The starting design was an antibody Fv set against a DUF1858 domain-containing protein from unclassified Armatimonadota. Its heavy chain (HC) covered a target helix and the loop before it, while its light chain (LC) met the earlier part of that loop.

Target sequence: MSTNFEITKESIIADVLREHPECIEVFDRHHMPCRTCMGASVGTLAEGAMMHDLDLDTILAELRECCARSGSGNSAPTSEP

Starting design: VH: QVQLQESGPGLVKPSETLSLTCTVSGFIISSSFLHWVRQAPGKGLEWLGVIFPSGKTLYNTPFTSRLTISVDTSKNQFSLKLSSVTAADTAVYYCARMEGLYFDHWGQGTLVTVSS VL: EIVLTQSPDFQSVTPKEKVTITCRASQSVSNKLHWYQQKPDQSPKLLIKHSSQLVSGIPSRFSGSGSGTDFTLTINSLEAEDAATYYCQQTNSSPLTFGQGTKLEIK

Numbering runs sequentially along each chain, not by an antibody scheme, and residues without an HC or LC prefix belong to the target. HC F33 and HC F52 lay against helix residues E47 and M51, and both chains surrounded M38 in the loop. Hydrogen bonds joined HC S54 to E47 and the backbone of LC S94 to that of T36. All structures and binding outcomes here were computed from modeled interfaces, not measured.

## Round 1: HC 56

HC K56→R replaced a lysine that rested on target V42. Predicted binding was stronger, and the variant became the current lead. Arginine kept V42 and also reached I12, probably because its broad guanidinium end could cover more surface with the same charge.

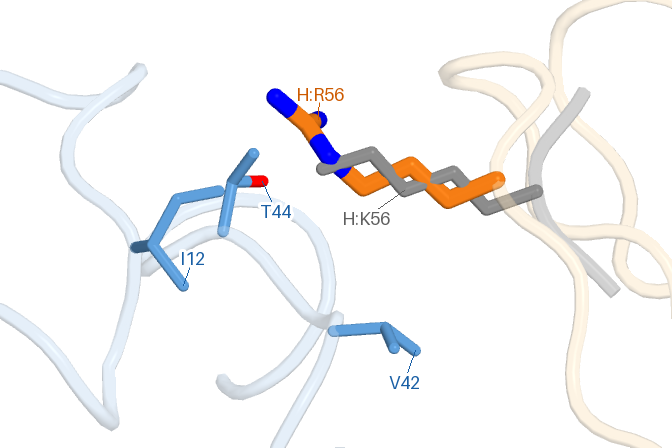
HC K56→R is shown with the old side chain in gray, the new one in orange, and target I12, V42 and T44 in blue. In every panel, a dashed line is a polar contact in that particular model; the text counts only contacts that most of the models share.

## Round 2: HC 33

HC F33→S exchanged the ring lying across target E47, M50 and M51 for a small hydroxyl group. The replacement was predicted to destabilize the complex greatly and was dropped. No reliable pose emerged. Methionines pack well against aromatic rings, and serine presumably offered this helix too little nonpolar surface.

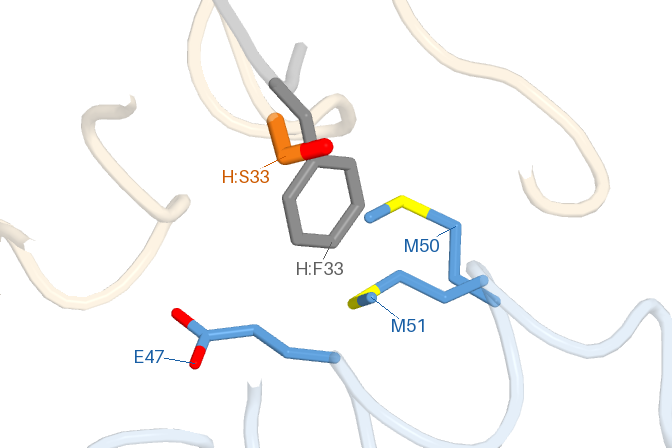
HC F33→S is shown with target E47, M50 and M51.

## Round 3: HC 56, LC 93 and 96

This round combined HC R56→L, LC S93→F and LC L96→N. The arginine had touched target I12 and V42, the serine had hydrogen-bonded to T36, and the leucine had leaned on M38. By the score, the variant was far inferior to the current lead.

HC L56 lost I12, LC F93 traded the hydrogen bond for packing, and LC N96 only grazed M38. HC F52 also lost M38, although LC N92 gained a backbone hydrogen bond to T36. Poorer nonpolar cover for M38 was a plausible cause, but no replacement was tested alone.

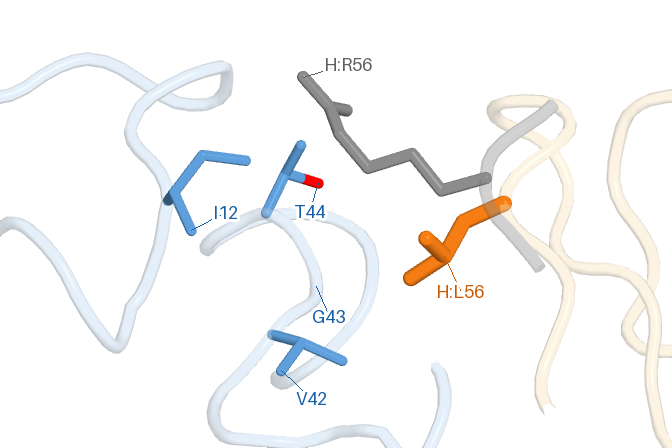
HC R56→L is shown with target I12, V42, G43 and T44.

## Round 4: HC 52 and 98, LC 32

HC F52→P changed a ring spanning target M38, G39, V42, G43, E47 and M51. With it came HC M98→L, at a contact with M38, and LC K32→T, where lysine skimmed target H31 and H52. Predicted binding was much weaker, so the current lead stood. The binder could not be placed with confidence. Losing the broad ring was a likely contributor, and proline may also have strained the binder's loop.

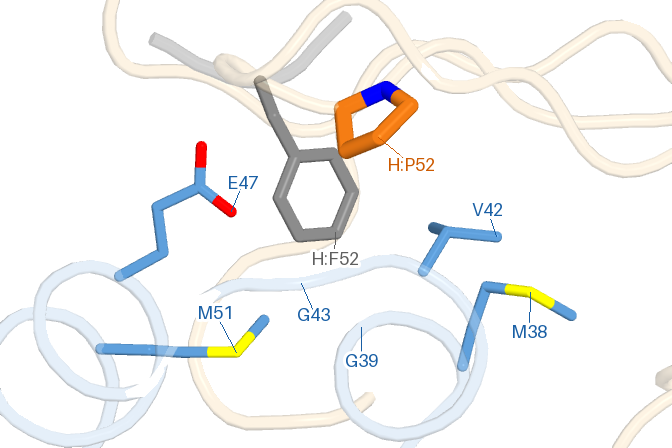
HC F52→P is shown with target M38, G39, V42, G43, E47 and M51.

## Round 5: HC 52, 54 and 101

HC F52→I altered the same ring, alongside HC S54→R and HC L101→V. The serine had hydrogen-bonded to target E47, and the leucine had touched M51 and H52. The set was predicted to destabilize the complex severely and was discarded. Its pose was uncertain. Although arginine can pair with glutamate, it may have been too long for the serine's place, while the other replacements reduced nonpolar bulk.

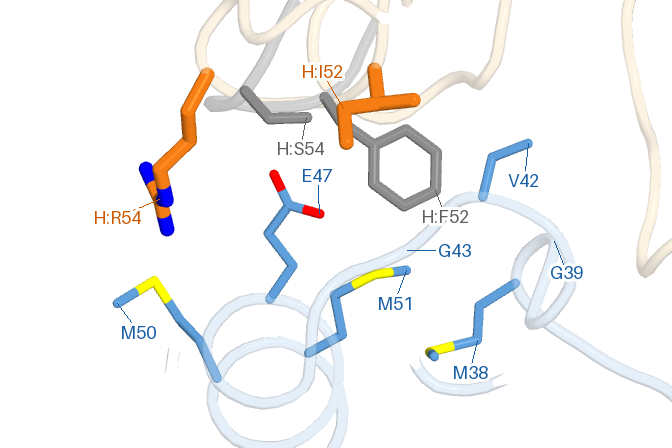
HC F52→I and HC S54→R are shown with target residues including V42, E47 and M51.

## Round 6: HC 35 and 58

HC H35→F and HC L58→V both changed side chains touching target M38. The pair was inferior by the score and was not kept. HC F35 still met M38, but HC V58 only brushed M38 and V42, suggesting that valine was too short. A cost from the phenylalanine could not be excluded.

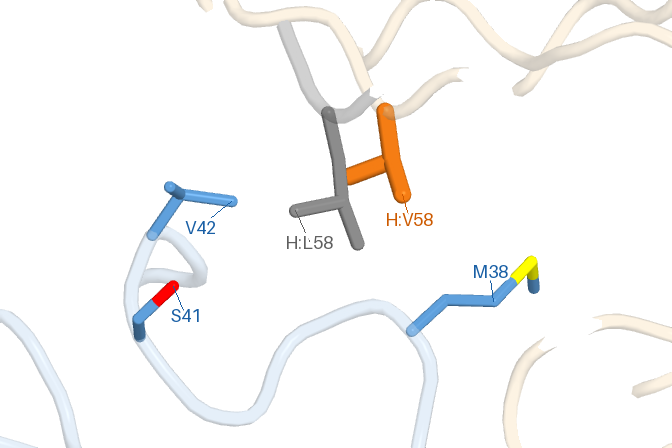
HC L58→V is shown with target M38, S41 and V42.

## Round 7: LC 92

LC N92→H replaced an asparagine in faint contact with target P33, T36 and C37. Predicted binding was essentially unchanged, and the current lead kept its asparagine. Histidine settled against P33, but that contact apparently added little.

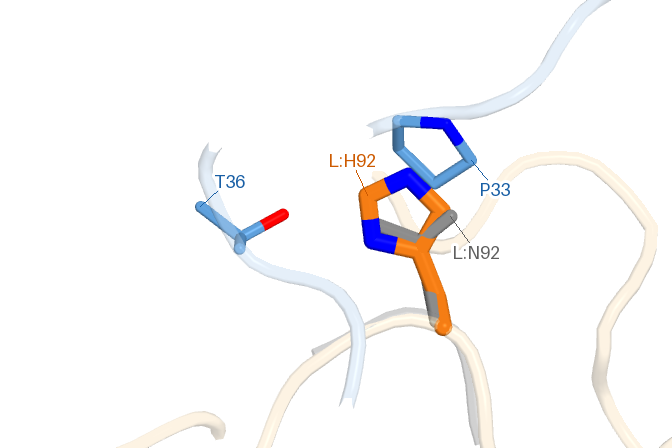
LC N92→H is shown with target P33 and T36.

## Round 8: HC 50 and 56, LC 94

HC V50→Y, HC R56→W and LC S94→Y each introduced an aromatic side chain. The valine had touched target M38, the arginine had met I12 and V42, and the serine had shared a backbone hydrogen bond with T36. The variant was far inferior by the score and was set aside. No dependable pose was found; the rings may have crowded an already close fit.

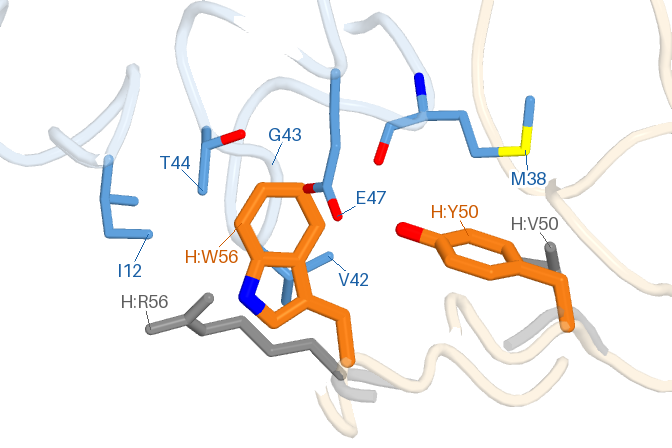
HC R56→W and HC V50→Y are laid onto the earlier design's pose, with target residues including I12, M38 and V42.

## Round 9: HC 33

HC F33→I put a branched aliphatic group in place of the ring on target E47, M50 and M51. Predicted binding was much weaker, and phenylalanine stayed. Isoleucine reached the methionines but not E47, and HC F52 lost G43, though HC L101 gained a backbone hydrogen bond with M51. Taken with round 2, this suggested that the site needed the ring's breadth as well as its nonpolar character.

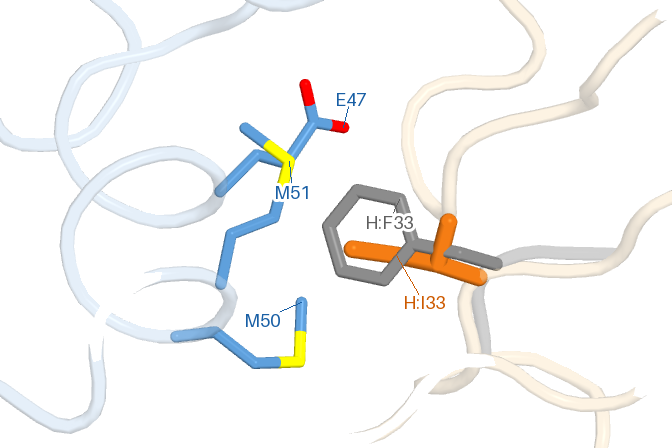
HC F33→I is shown with target E47, M50 and M51.

## Round 10: HC 31, LC 96

HC S31→E changed a serine just within reach of target M50, and LC L96→P changed a leucine on M38. Together they were predicted to stabilize the complex, and both entered the current lead. Glutamate still only grazed M50 and proline still met M38, so the contacts did not explain the gain. Proline may have stiffened its loop, or the added charge may have helped.

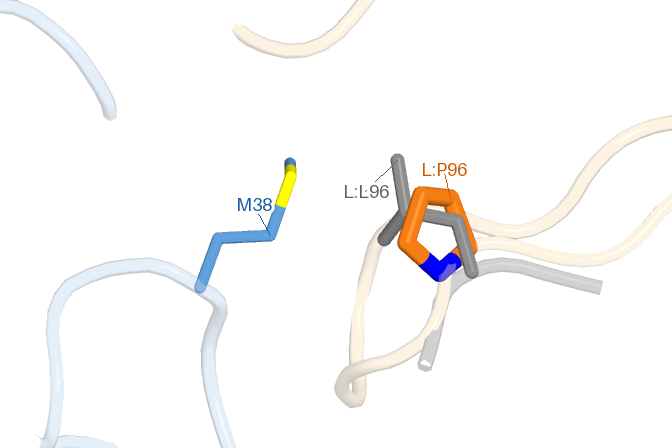
LC L96→P is shown with target M38.

## Round 11: HC 100, LC 92 and 93

HC G100→I, LC N92→H and LC S93→I all changed residues with marginal contacts: glycine near target M51, asparagine near P33, T36 and C37, and serine by then only skimming T36 and C37. The variant was superior by the score and became the current lead.

HC I100 lay against target H52 and D53, LC H92 against P33, and LC I93 against T36. Since histidine alone had been neutral in round 7, one or both isoleucines probably helped by filling loose edges of the interface.

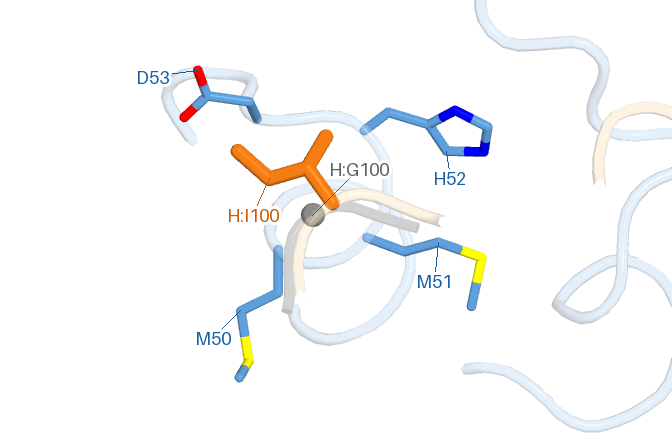
HC G100→I is shown with target M50, M51, H52 and D53.

## Round 12: HC 98 and 100

HC M98→W and HC I100→L replaced a methionine touching target M38 and M51 and an isoleucine touching H52 and D53. Predicted binding was far weaker, and neither was retained. Tryptophan still met both methionines, while HC L100 kept only D53. M38 gained HC H35, HC W47 and HC V50 as neighbors but lost LC S94. The bulky indole may have rearranged this pocket, so added contacts need not have meant a better fit.

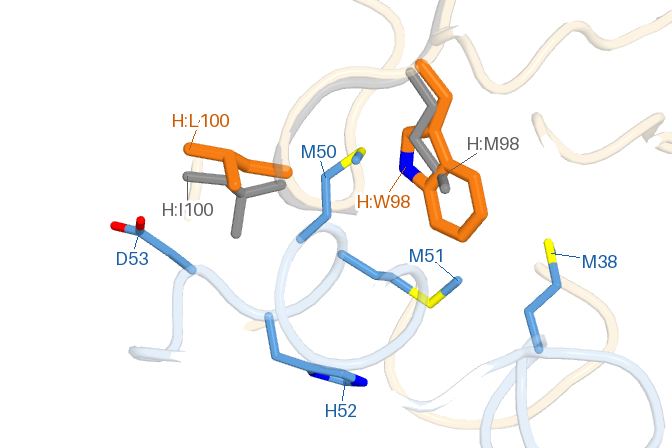
HC I100→L and HC M98→W are shown with target M38, M50, M51, H52 and D53.

## Round 13: HC 56 and 58

HC R56→K changed the arginine on target I12 and V42, and HC L58→F changed the leucine on M38. This pair was predicted to destabilize the complex, leaving the current lead in place. Lysine lost I12, and phenylalanine met G39 instead of M38, which picked up HC H35 and HC V50. Round 1 suggested that lysine bore some of the cost; the ring's share remained unclear.

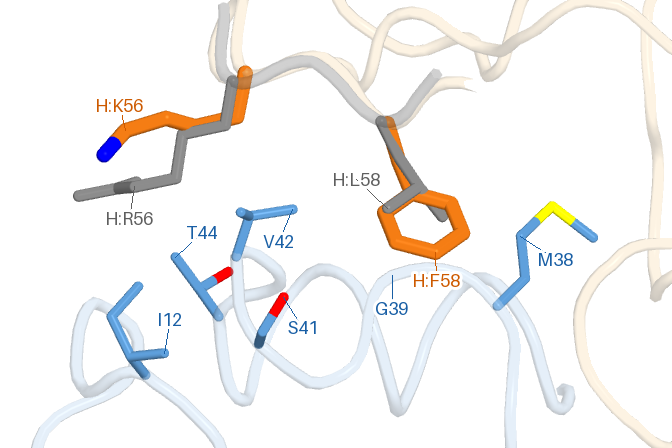
HC L58→F and HC R56→K are shown with target residues including I12, M38, G39 and V42.

## Round 14: HC 98, LC 93

HC M98→L and LC I93→L placed leucines where methionine had touched target M38 and M51 and isoleucine had touched T36. Far inferior by the score, the variant was dropped. Both leucines kept those partners, though HC I100 lost target H52. That hardly explained so large a decline, but methionine's flexible, unbranched chain may have fitted better than either leucine or tryptophan.

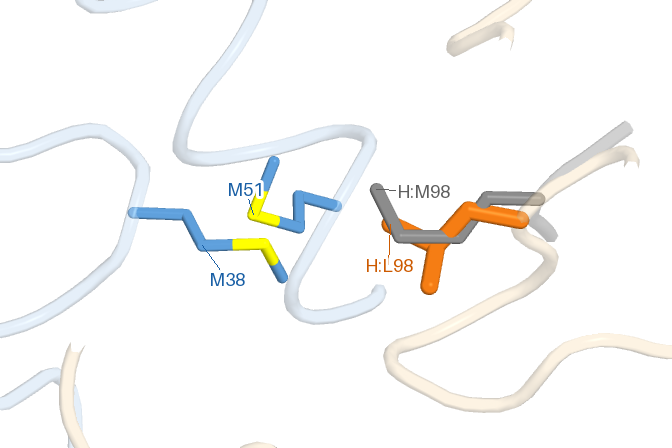
HC M98→L is shown with target M38 and M51.

## Round 15: HC 33, 52 and 56

HC F33→R, HC F52→E and HC R56→N came together. The first ring had covered target E47, M50 and M51, the second G39, V42, G43, E47 and M51, and the arginine I12 and V42. Predicted binding was much weaker, and the current lead held. The modeling gave no trustworthy placement. Charged groups were probably poor substitutes for rings over this largely nonpolar patch.

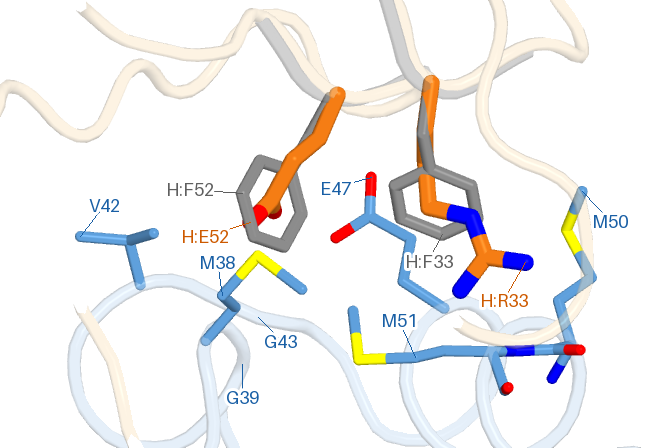
HC F52→E and HC F33→R are laid onto the earlier design's pose, with target residues including V42, E47, M50 and M51.

## Round 16: HC 31, LC 92 and 96

HC E31→K reversed a charge at the fringe of target M50, while LC H92→N and LC P96→L restored starting residues at contacts with P33 and M38. The result was inferior by the score and was not adopted. Lysine remained peripheral, asparagine loosened from P33, and leucine kept M38, which gained HC F52 but lost LC S94. Given round 7, the changes at HC 31 or LC 96 seemed the likelier cause.

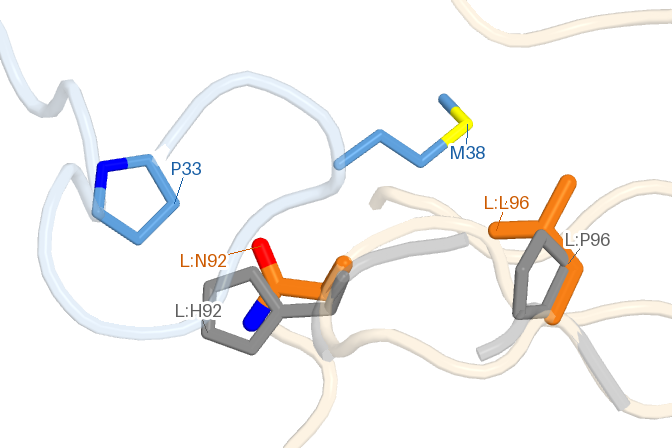
LC H92→N and LC P96→L are shown with target P33 and M38.

## The resulting design

The best design was the lead from round 11, carrying HC S31→E, HC K56→R, HC G100→I, LC N92→H, LC S93→I and LC L96→P. Its predicted binding was far stronger than the starting design's, and its interface was modeled with confidence.

Final design: VH: QVQLQESGPGLVKPSETLSLTCTVSGFIISESFLHWVRQAPGKGLEWLGVIFPSGRTLYNTPFTSRLTISVDTSKNQFSLKLSSVTAADTAVYYCARMEILYFDHWGQGTLVTVSS VL: EIVLTQSPDFQSVTPKEKVTITCRASQSVSNKLHWYQQKPDQSPKLLIKHSSQLVSGIPSRFSGSGSGTDFTLTINSLEAEDAATYYCQQTHISPPTFGQGTKLEIK

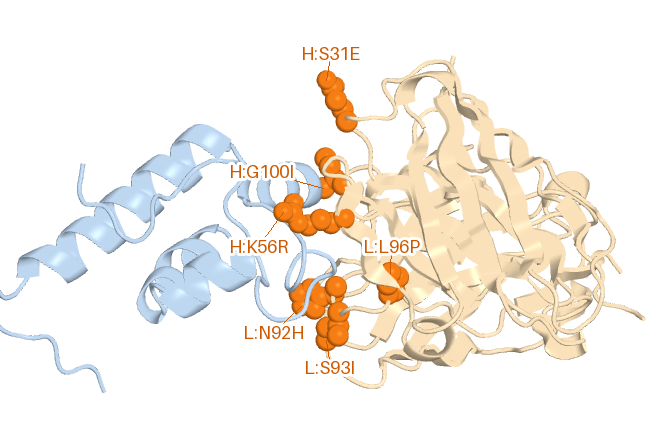
The whole final complex is shown with the target in pale blue, the binder in pale orange, and side chains differing from the start as orange spheres.

The predictions favored closely fitted nonpolar cover over target M38, V42, M50 and M51. Single replacements supported an aromatic ring at HC 33 and arginine at HC 56, reaching I12. Combined replacements pointed less directly to phenylalanine at HC 52, a small hydrogen-bonding serine at HC 54 beside E47, flexible methionine at HC 98, and leucine at HC 58. LC S94 kept its backbone bond to T36. Isoleucines at HC 100 and LC 93 were favored as part of one set, as were LC P96 and HC E31 in another.

The predictions disfavored variants that shrank or charged the central rings, put shorter or polar side chains against M38, or crowded its surroundings with large aromatics.